User: The target is a DUF1311 domain-containing protein, with this sequence: MPSRLPRIFALTTLAALVCFAPSARAGDDCGDITADLRGLTLKYQRIMAEIGDARRQLAYLPKGQEAVLRAVGRFASLSSSARGERERILQLYRDAVTQECWQFEQANLDHTSDAFARATAGEEETLVGTRRVISGLATVVK

The starting binder is a nanobody, numbered sequentially along its chain: QVQLVESGGGLVQAGGSLRLSCAASGSVSSTNVMGWYRQAPGKQRELVAAIIPGILTWYADSVKGRFTLSRDNAKNTVYLQMNSLKPEDTAVYYCNVIAGNGYWGQGTQVTVSS

Model: All the structures and binding changes discussed here are a computational model's predictions, not observations.

User: For the first round, does the Trp58Tyr variant gain or lose affinity compared with the starting design?

Model: It gains predicted affinity. In the binder's CDR2, Trp58 rests against the target's Arg94 and Val97 and hydrogen-bonds to its Thr98. Tyrosine gives up that bond and the Arg94 contact but lies against Val97 and Thr98, while the binder's framework Leu47 also reaches Val97. The smaller ring may let the binder sit more snugly on this helix. This variant becomes the current lead.

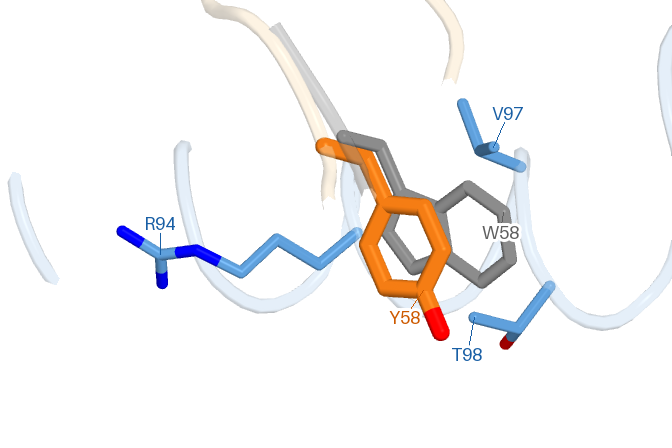
Trp58Tyr, with the old side chain in gray, the new one in orange and the target's Arg94, Val97 and Thr98 in blue. These views use one predicted model apiece and draw its polar contacts as dashes; the text counts only contacts that most of the models share.

User: Is the Tyr58Phe variant going to bind the target worse?

Model: Yes, it is predicted to bind worse. Tyr58 covers the target's Val97 and Thr98, whereas with phenylalanine the model cannot place the binder reliably. Only the hydroxyl is removed, so a polar group on the ring may matter, although no hydrogen bond from it is evident. Tyr58 stays.

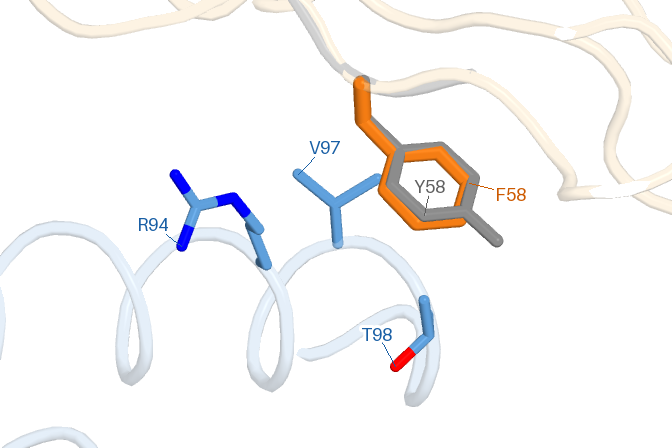
Tyr58Phe laid onto the earlier design's pose, with the target's Arg94, Val97 and Thr98.

User: I'm deciding whether to order a variant with Gly54Asp, Leu56Val and Ala99Leu. Does it bind better or worse than the current lead?

Model: Much worse, by prediction. In the lead's CDR2, Gly54 grazes the target's Ala117 and Thr120, and Leu56 leans on its Leu90. In CDR3, Ala99 meets the target's Gln106. The variant has no dependable binding mode. Adding charge at 54, shortening 56 or enlarging 99 could each be responsible, and this round cannot separate them. None is kept.

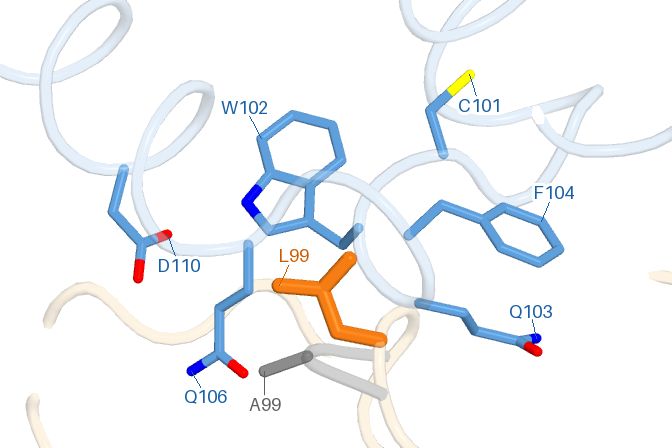
Ala99Leu laid onto the earlier design's pose, with target residues including Trp102, Gln103 and Gln106.

User: Is the interaction likely to be reinforced by Gly100Val?

Model: No, it is predicted to stay much as it is. Gly100 in the binder's CDR3 only brushes the target's Trp102 and Gln103, and valine makes no consistent contact. The added hydrophobic side chain seems to find no partner, and the lead keeps glycine.

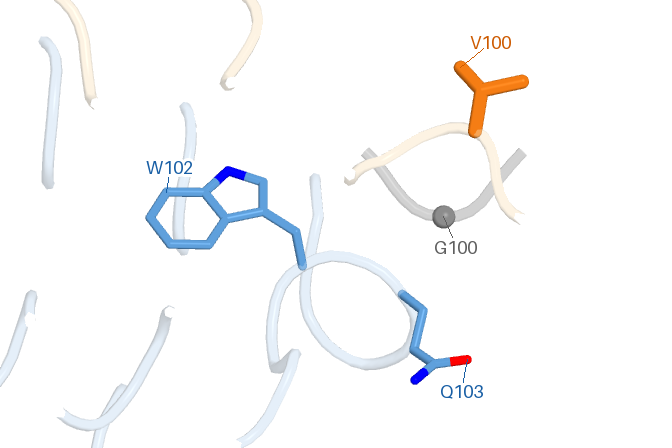
Gly100Val beside the target's Trp102 and Gln103.

User: How would Ala99Gln change the interaction?

Model: In the model it makes little difference. The binder's Ala99 sits against the target's Gln106, which the longer glutamine merely skims. A flexible polar side chain appears to be tolerated here without adding anything, so Ala99 remains.

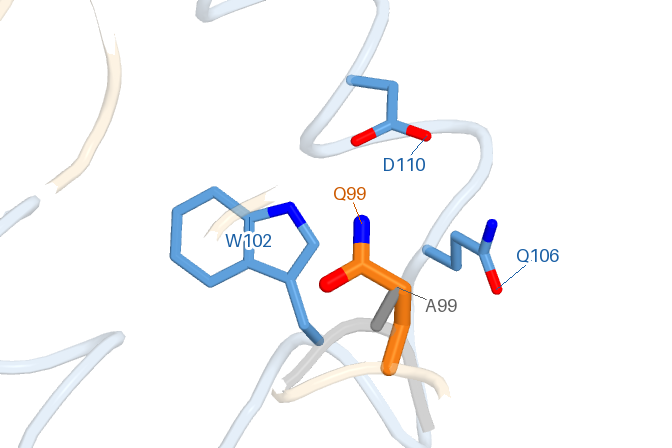
Ala99Gln near the target's Trp102, Gln106 and Asp110.

User: Does Tyr58Leu reduce the binder's affinity?

Model: Yes, predicted affinity decreases. Tyrosine's contacts with the target's Val97 and Thr98 give way to an uncertain placement of the binder. Leucine and phenylalanine both fall short, which suggests that a purely hydrophobic side chain is not enough at this site. The lead is unchanged.

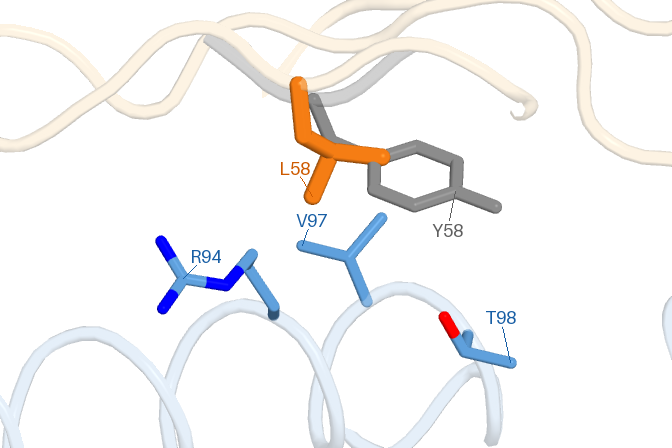
Tyr58Leu with the target's Arg94, Val97 and Thr98.

User: Does combining Gly54Ile, Tyr58Leu and Ala99Trp gain or lose affinity?

Model: It loses a great deal of predicted affinity. The lead has Gly54 near the target's Ala117 and Thr120, Tyr58 on Val97 and Thr98, and Ala99 on Gln106, but the variant settles into no reliable arrangement. Tyr58Leu is unfavorable alone, and the extra bulk at 54 or 99 may compound that through crowding. All three replacements are dropped.

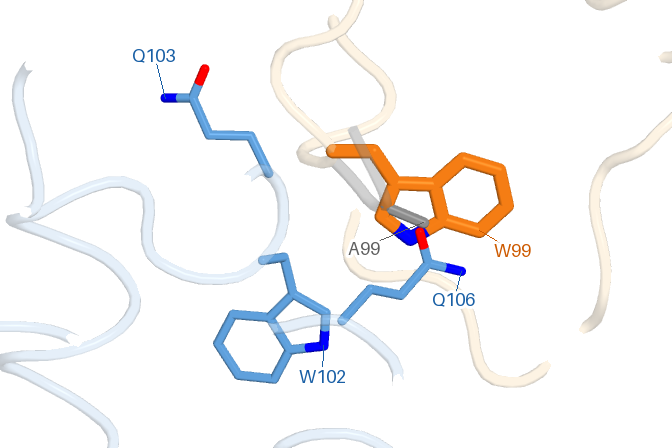
Ala99Trp with the target's Trp102, Gln103 and Gln106.

User: Will the Thr31Lys variant bind worse?

Model: No, it is predicted to bind better. Thr31 in the binder's CDR1 has no stable partner, while the longer, positively charged lysine forms a salt bridge with the target's Asp114. The binder shifts, bringing its Leu56 against the target's Arg94 and taking its Ala99 off Gln106. The new charge pair plausibly outweighs that loss, and Lys31 joins the current lead.

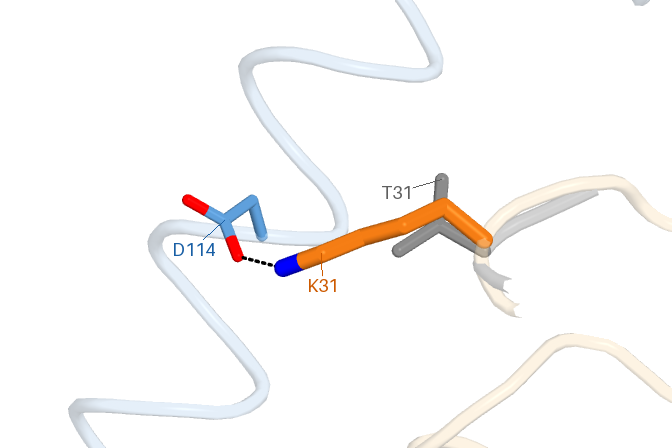
Thr31Lys and the target's Asp114, with the old binder laid onto the new pose.

User: Suppose I order Val33Ser. Does it bind better or worse than the current lead?

Model: Neither; predicted binding is about the same. Val33 in CDR1 presses on the target's Trp102, which the small, polar serine hardly reaches. As the binder moves, its Leu56 picks up the target's Tyr93, and its Ala99 picks up Trp102 and Gln106. Meanwhile its Arg45 loses a salt bridge to the target's Glu100, and its Leu47 leaves Val97 and Thr98. These changes may cancel out. Val33 is retained.

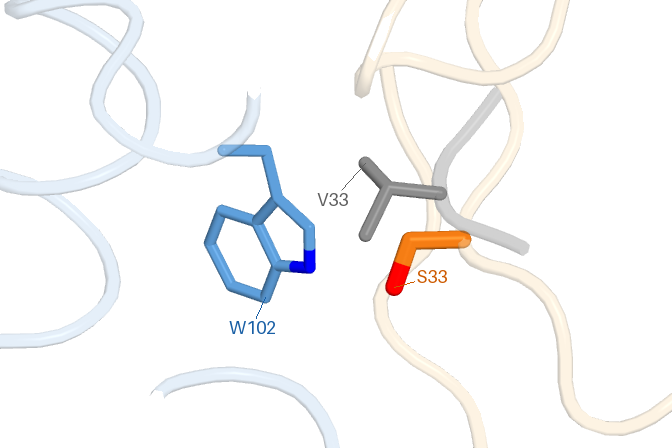
Val33Ser next to the target's Trp102.

User: Is Ile55Ala likely to reinforce the interaction?

Model: No, it is predicted to undermine it severely. Ile55 in CDR2 nestles among the target's Tyr93, Ser113 and Phe116, and with alanine the model finds no convincing complex. A lone methyl group is probably too small to fill this largely aromatic patch. The replacement is discarded.

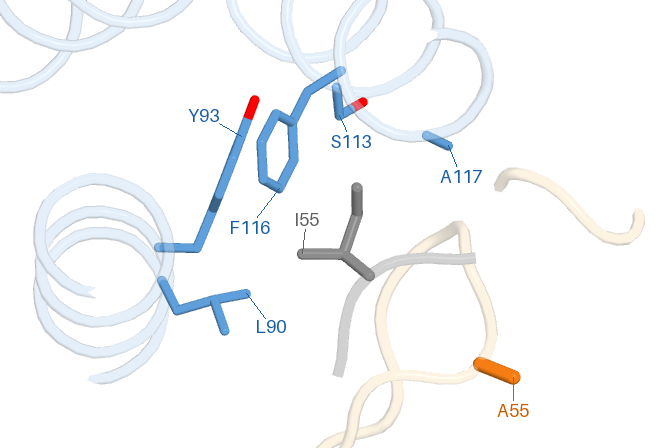
Ile55Ala laid onto the earlier design's pose, with target residues including Tyr93, Ser113 and Phe116.

User: How would Leu56Val on its own change the interaction?

Model: It would weaken it greatly, according to the model. The binder's Leu56 lies against the target's Leu90 and Arg94, while valine leaves the binder's position unresolved. Valine is also hydrophobic, but it is shorter and branches nearer the backbone, so reach and shape seem to count. This replacement may also account for much of the loss in round three. Leu56 stays.

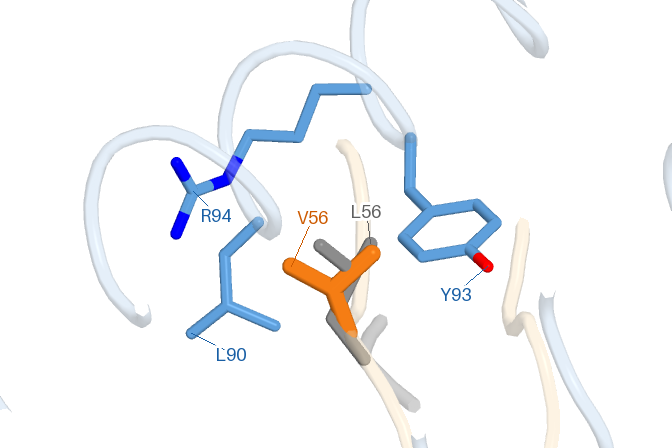
Leu56Val with the target's Leu90, Tyr93 and Arg94.

User: Does Asn101Gly reduce affinity?

Model: No, predicted affinity increases. Asn101 in the binder's CDR3 makes no lasting contact, and glycine lightly touches the target's Gln106. The binder repositions so that its Ile98 meets Gln106, while its Leu47 leaves the target's Thr98 and its Leu56 leaves Arg94. Glycine's small size and backbone freedom may help the loop approach the helix. This is now the current lead.

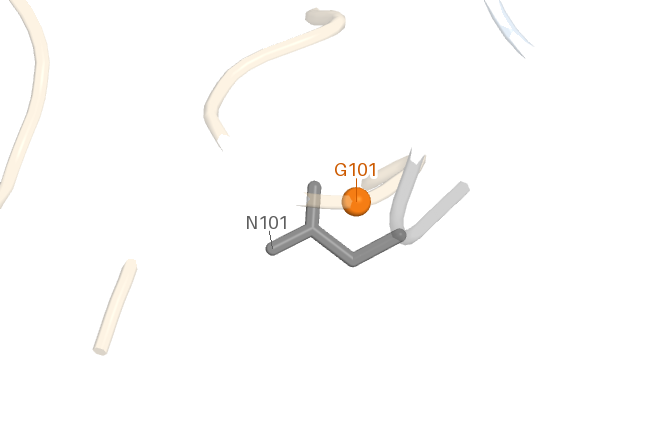
Asn101Gly, with the old binder laid onto the new pose and no target residue near enough to be drawn.

User: With Ile52Val, Ile55Val and Gly102Pro together, does the binder gain or lose affinity?

Model: It gains affinity in the prediction. In CDR2, Val52 keeps isoleucine's contact with the target's Trp102 but lets go of Tyr93 and Val97. Val55 still meets the target's Tyr93, Ser113 and Phe116, though no longer Ala117. The binder's position 102, in CDR3, has no steady partner as either glycine or proline, but the neighboring Gly101 gains a backbone hydrogen bond to the target's Gln106. Proline may stiffen the loop, or the valines may allow a closer fit. No single replacement can take the credit, and all three carry forward.

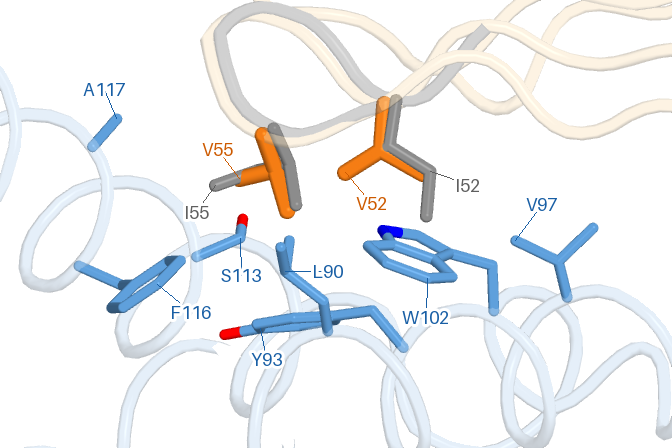
Ile55Val and Ile52Val, with target residues including Tyr93, Val97, Trp102, Ser113 and Phe116.

User: Is the Thr57Ile variant going to bind worse?

Model: No, it is expected to bind about equally. Neither side chain at this CDR2 position engages the target consistently, so the added hydrophobicity probably goes unused. The binder's Arg45 regains its salt bridge with the target's Glu100, without a clear benefit. The lead keeps Thr57.

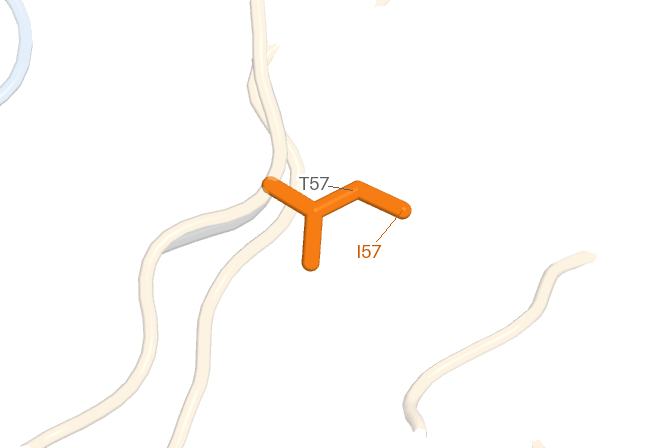
Thr57Ile, with no target residue close enough to be drawn.

User: I'm weighing an order for Ala50Ser, Val55Pro and Leu56Val combined. Better or worse than the current lead?

Model: Far worse; predicted binding drops sharply. In the lead's CDR2, Ala50 just reaches the target's Val97, Val55 sits on Tyr93, Ser113 and Phe116, and Leu56 rests on Leu90 and Tyr93. The variant cannot be placed with confidence. Leu56Val alone is very costly in round eleven and may suffice here, though proline could also distort the loop. None is adopted.

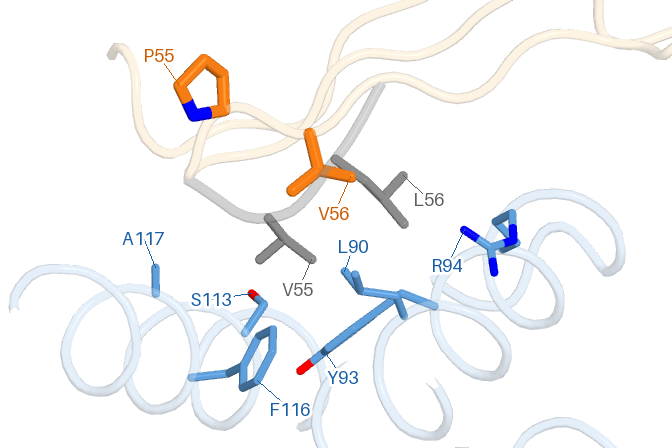
Leu56Val and Val55Pro laid onto the earlier design's pose, with target residues including Leu90, Tyr93 and Phe116.

User: Are Val55Trp, Tyr58Trp and Ile98Gln together likely to reinforce the interaction?

Model: No, they are predicted to undermine it heavily. The binder adopts a different orientation, in which Trp55 has no regular contact in place of valine's hold on the target's Tyr93, Ser113 and Phe116. Position 58 moves from the target's Val97 and Thr98 to Leu90 and Arg94. In CDR3, Gln98 keeps isoleucine's contact with the target's Trp102 but loses Gln106. The large rings may not fit the lead's arrangement, though the individual effects cannot be separated. The lead stands.

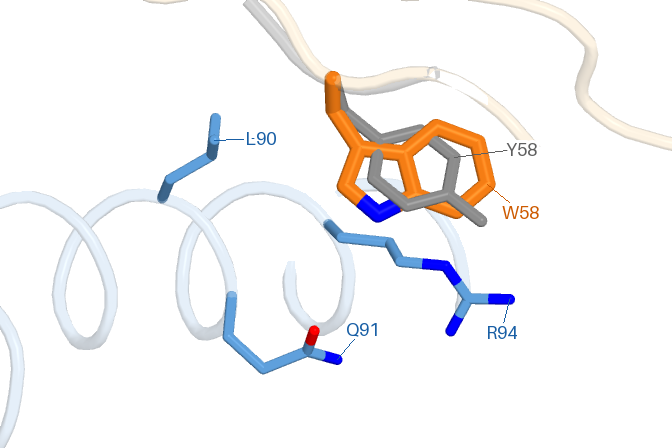
Tyr58Trp with the target's Leu90, Gln91 and Arg94, the old binder laid onto the new pose.

User: How would Val55Ser change the interaction?

Model: It would weaken predicted binding substantially. Val55 fits against the target's Tyr93, Ser113 and Phe116, whereas serine yields no trustworthy binding mode. Like alanine, it probably offers those aromatic rings too little nonpolar surface. Val55 is kept.

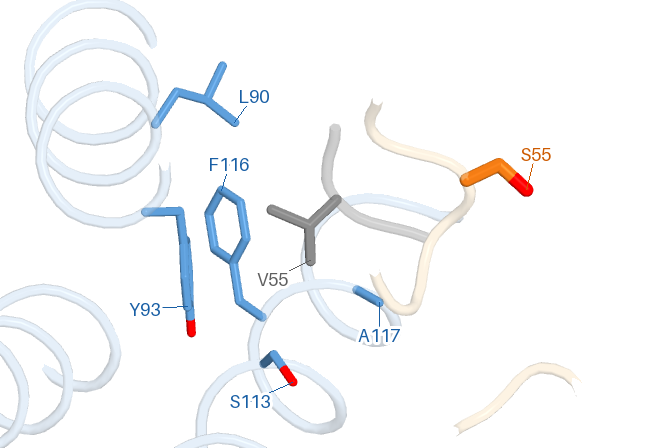
Val55Ser laid onto the earlier design's pose, with target residues including Tyr93, Ser113 and Phe116.

User: Which design is best overall?

Model: The lead from round thirteen, which carries Thr31Lys, Ile52Val, Ile55Val, Trp58Tyr, Asn101Gly and Gly102Pro. It is predicted to bind far better than the starting design, and its interface is modelled with confidence. Its sequence is: QVQLVESGGGLVQAGGSLRLSCAASGSVSSKNVMGWYRQAPGKQRELVAAIVPGVLTYYADSVKGRFTLSRDNAKNTVYLQMNSLKPEDTAVYYCNVIAGGPYWGQGTQVTVSS

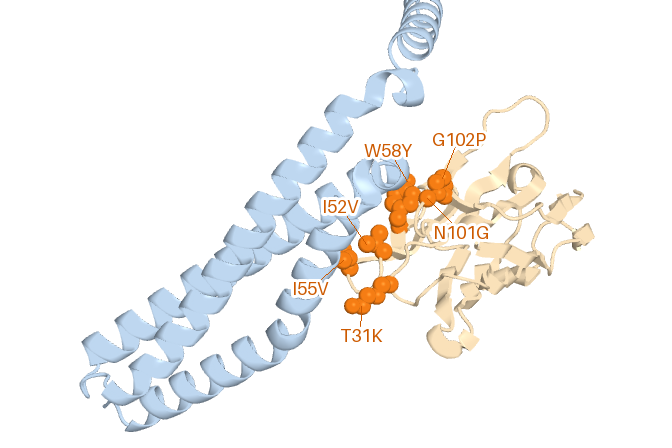
The whole final complex, with the target in pale blue, the binder in pale orange and the side chains that differ from the start as orange spheres.

User: What does this target want from a binder?

Model: The predictions favor a closely fitted CDR2 against the target's helices. Binder position 55 does best with a medium, branched hydrophobic side chain, valine or isoleucine, against the target's Tyr93, Ser113 and Phe116. Position 56 favors leucine against Leu90 and Tyr93, and position 58 favors tyrosine over Val97 and Thr98.

Around that core, the predictions favor a lysine at binder position 31 to pair with the target's Asp114. The binder's Val33, Val52 and Ile98 gather on the target's Trp102, although position 33 tolerates serine. Glycines at binder positions 100 and 101 offer backbone hydrogen bonds to the target's Gln106, and the framework's Tyr37 and Leu47 add support at the target's Glu100 and Val97.

The replacements to avoid are alanine or serine at 55, valine at 56, and phenylalanine or leucine at 58. Proline or tryptophan at 55, aspartate or isoleucine at 54, and bulky hydrophobic residues at 99 are suspect, but they appear only in combinations, so their own effects remain uncertain.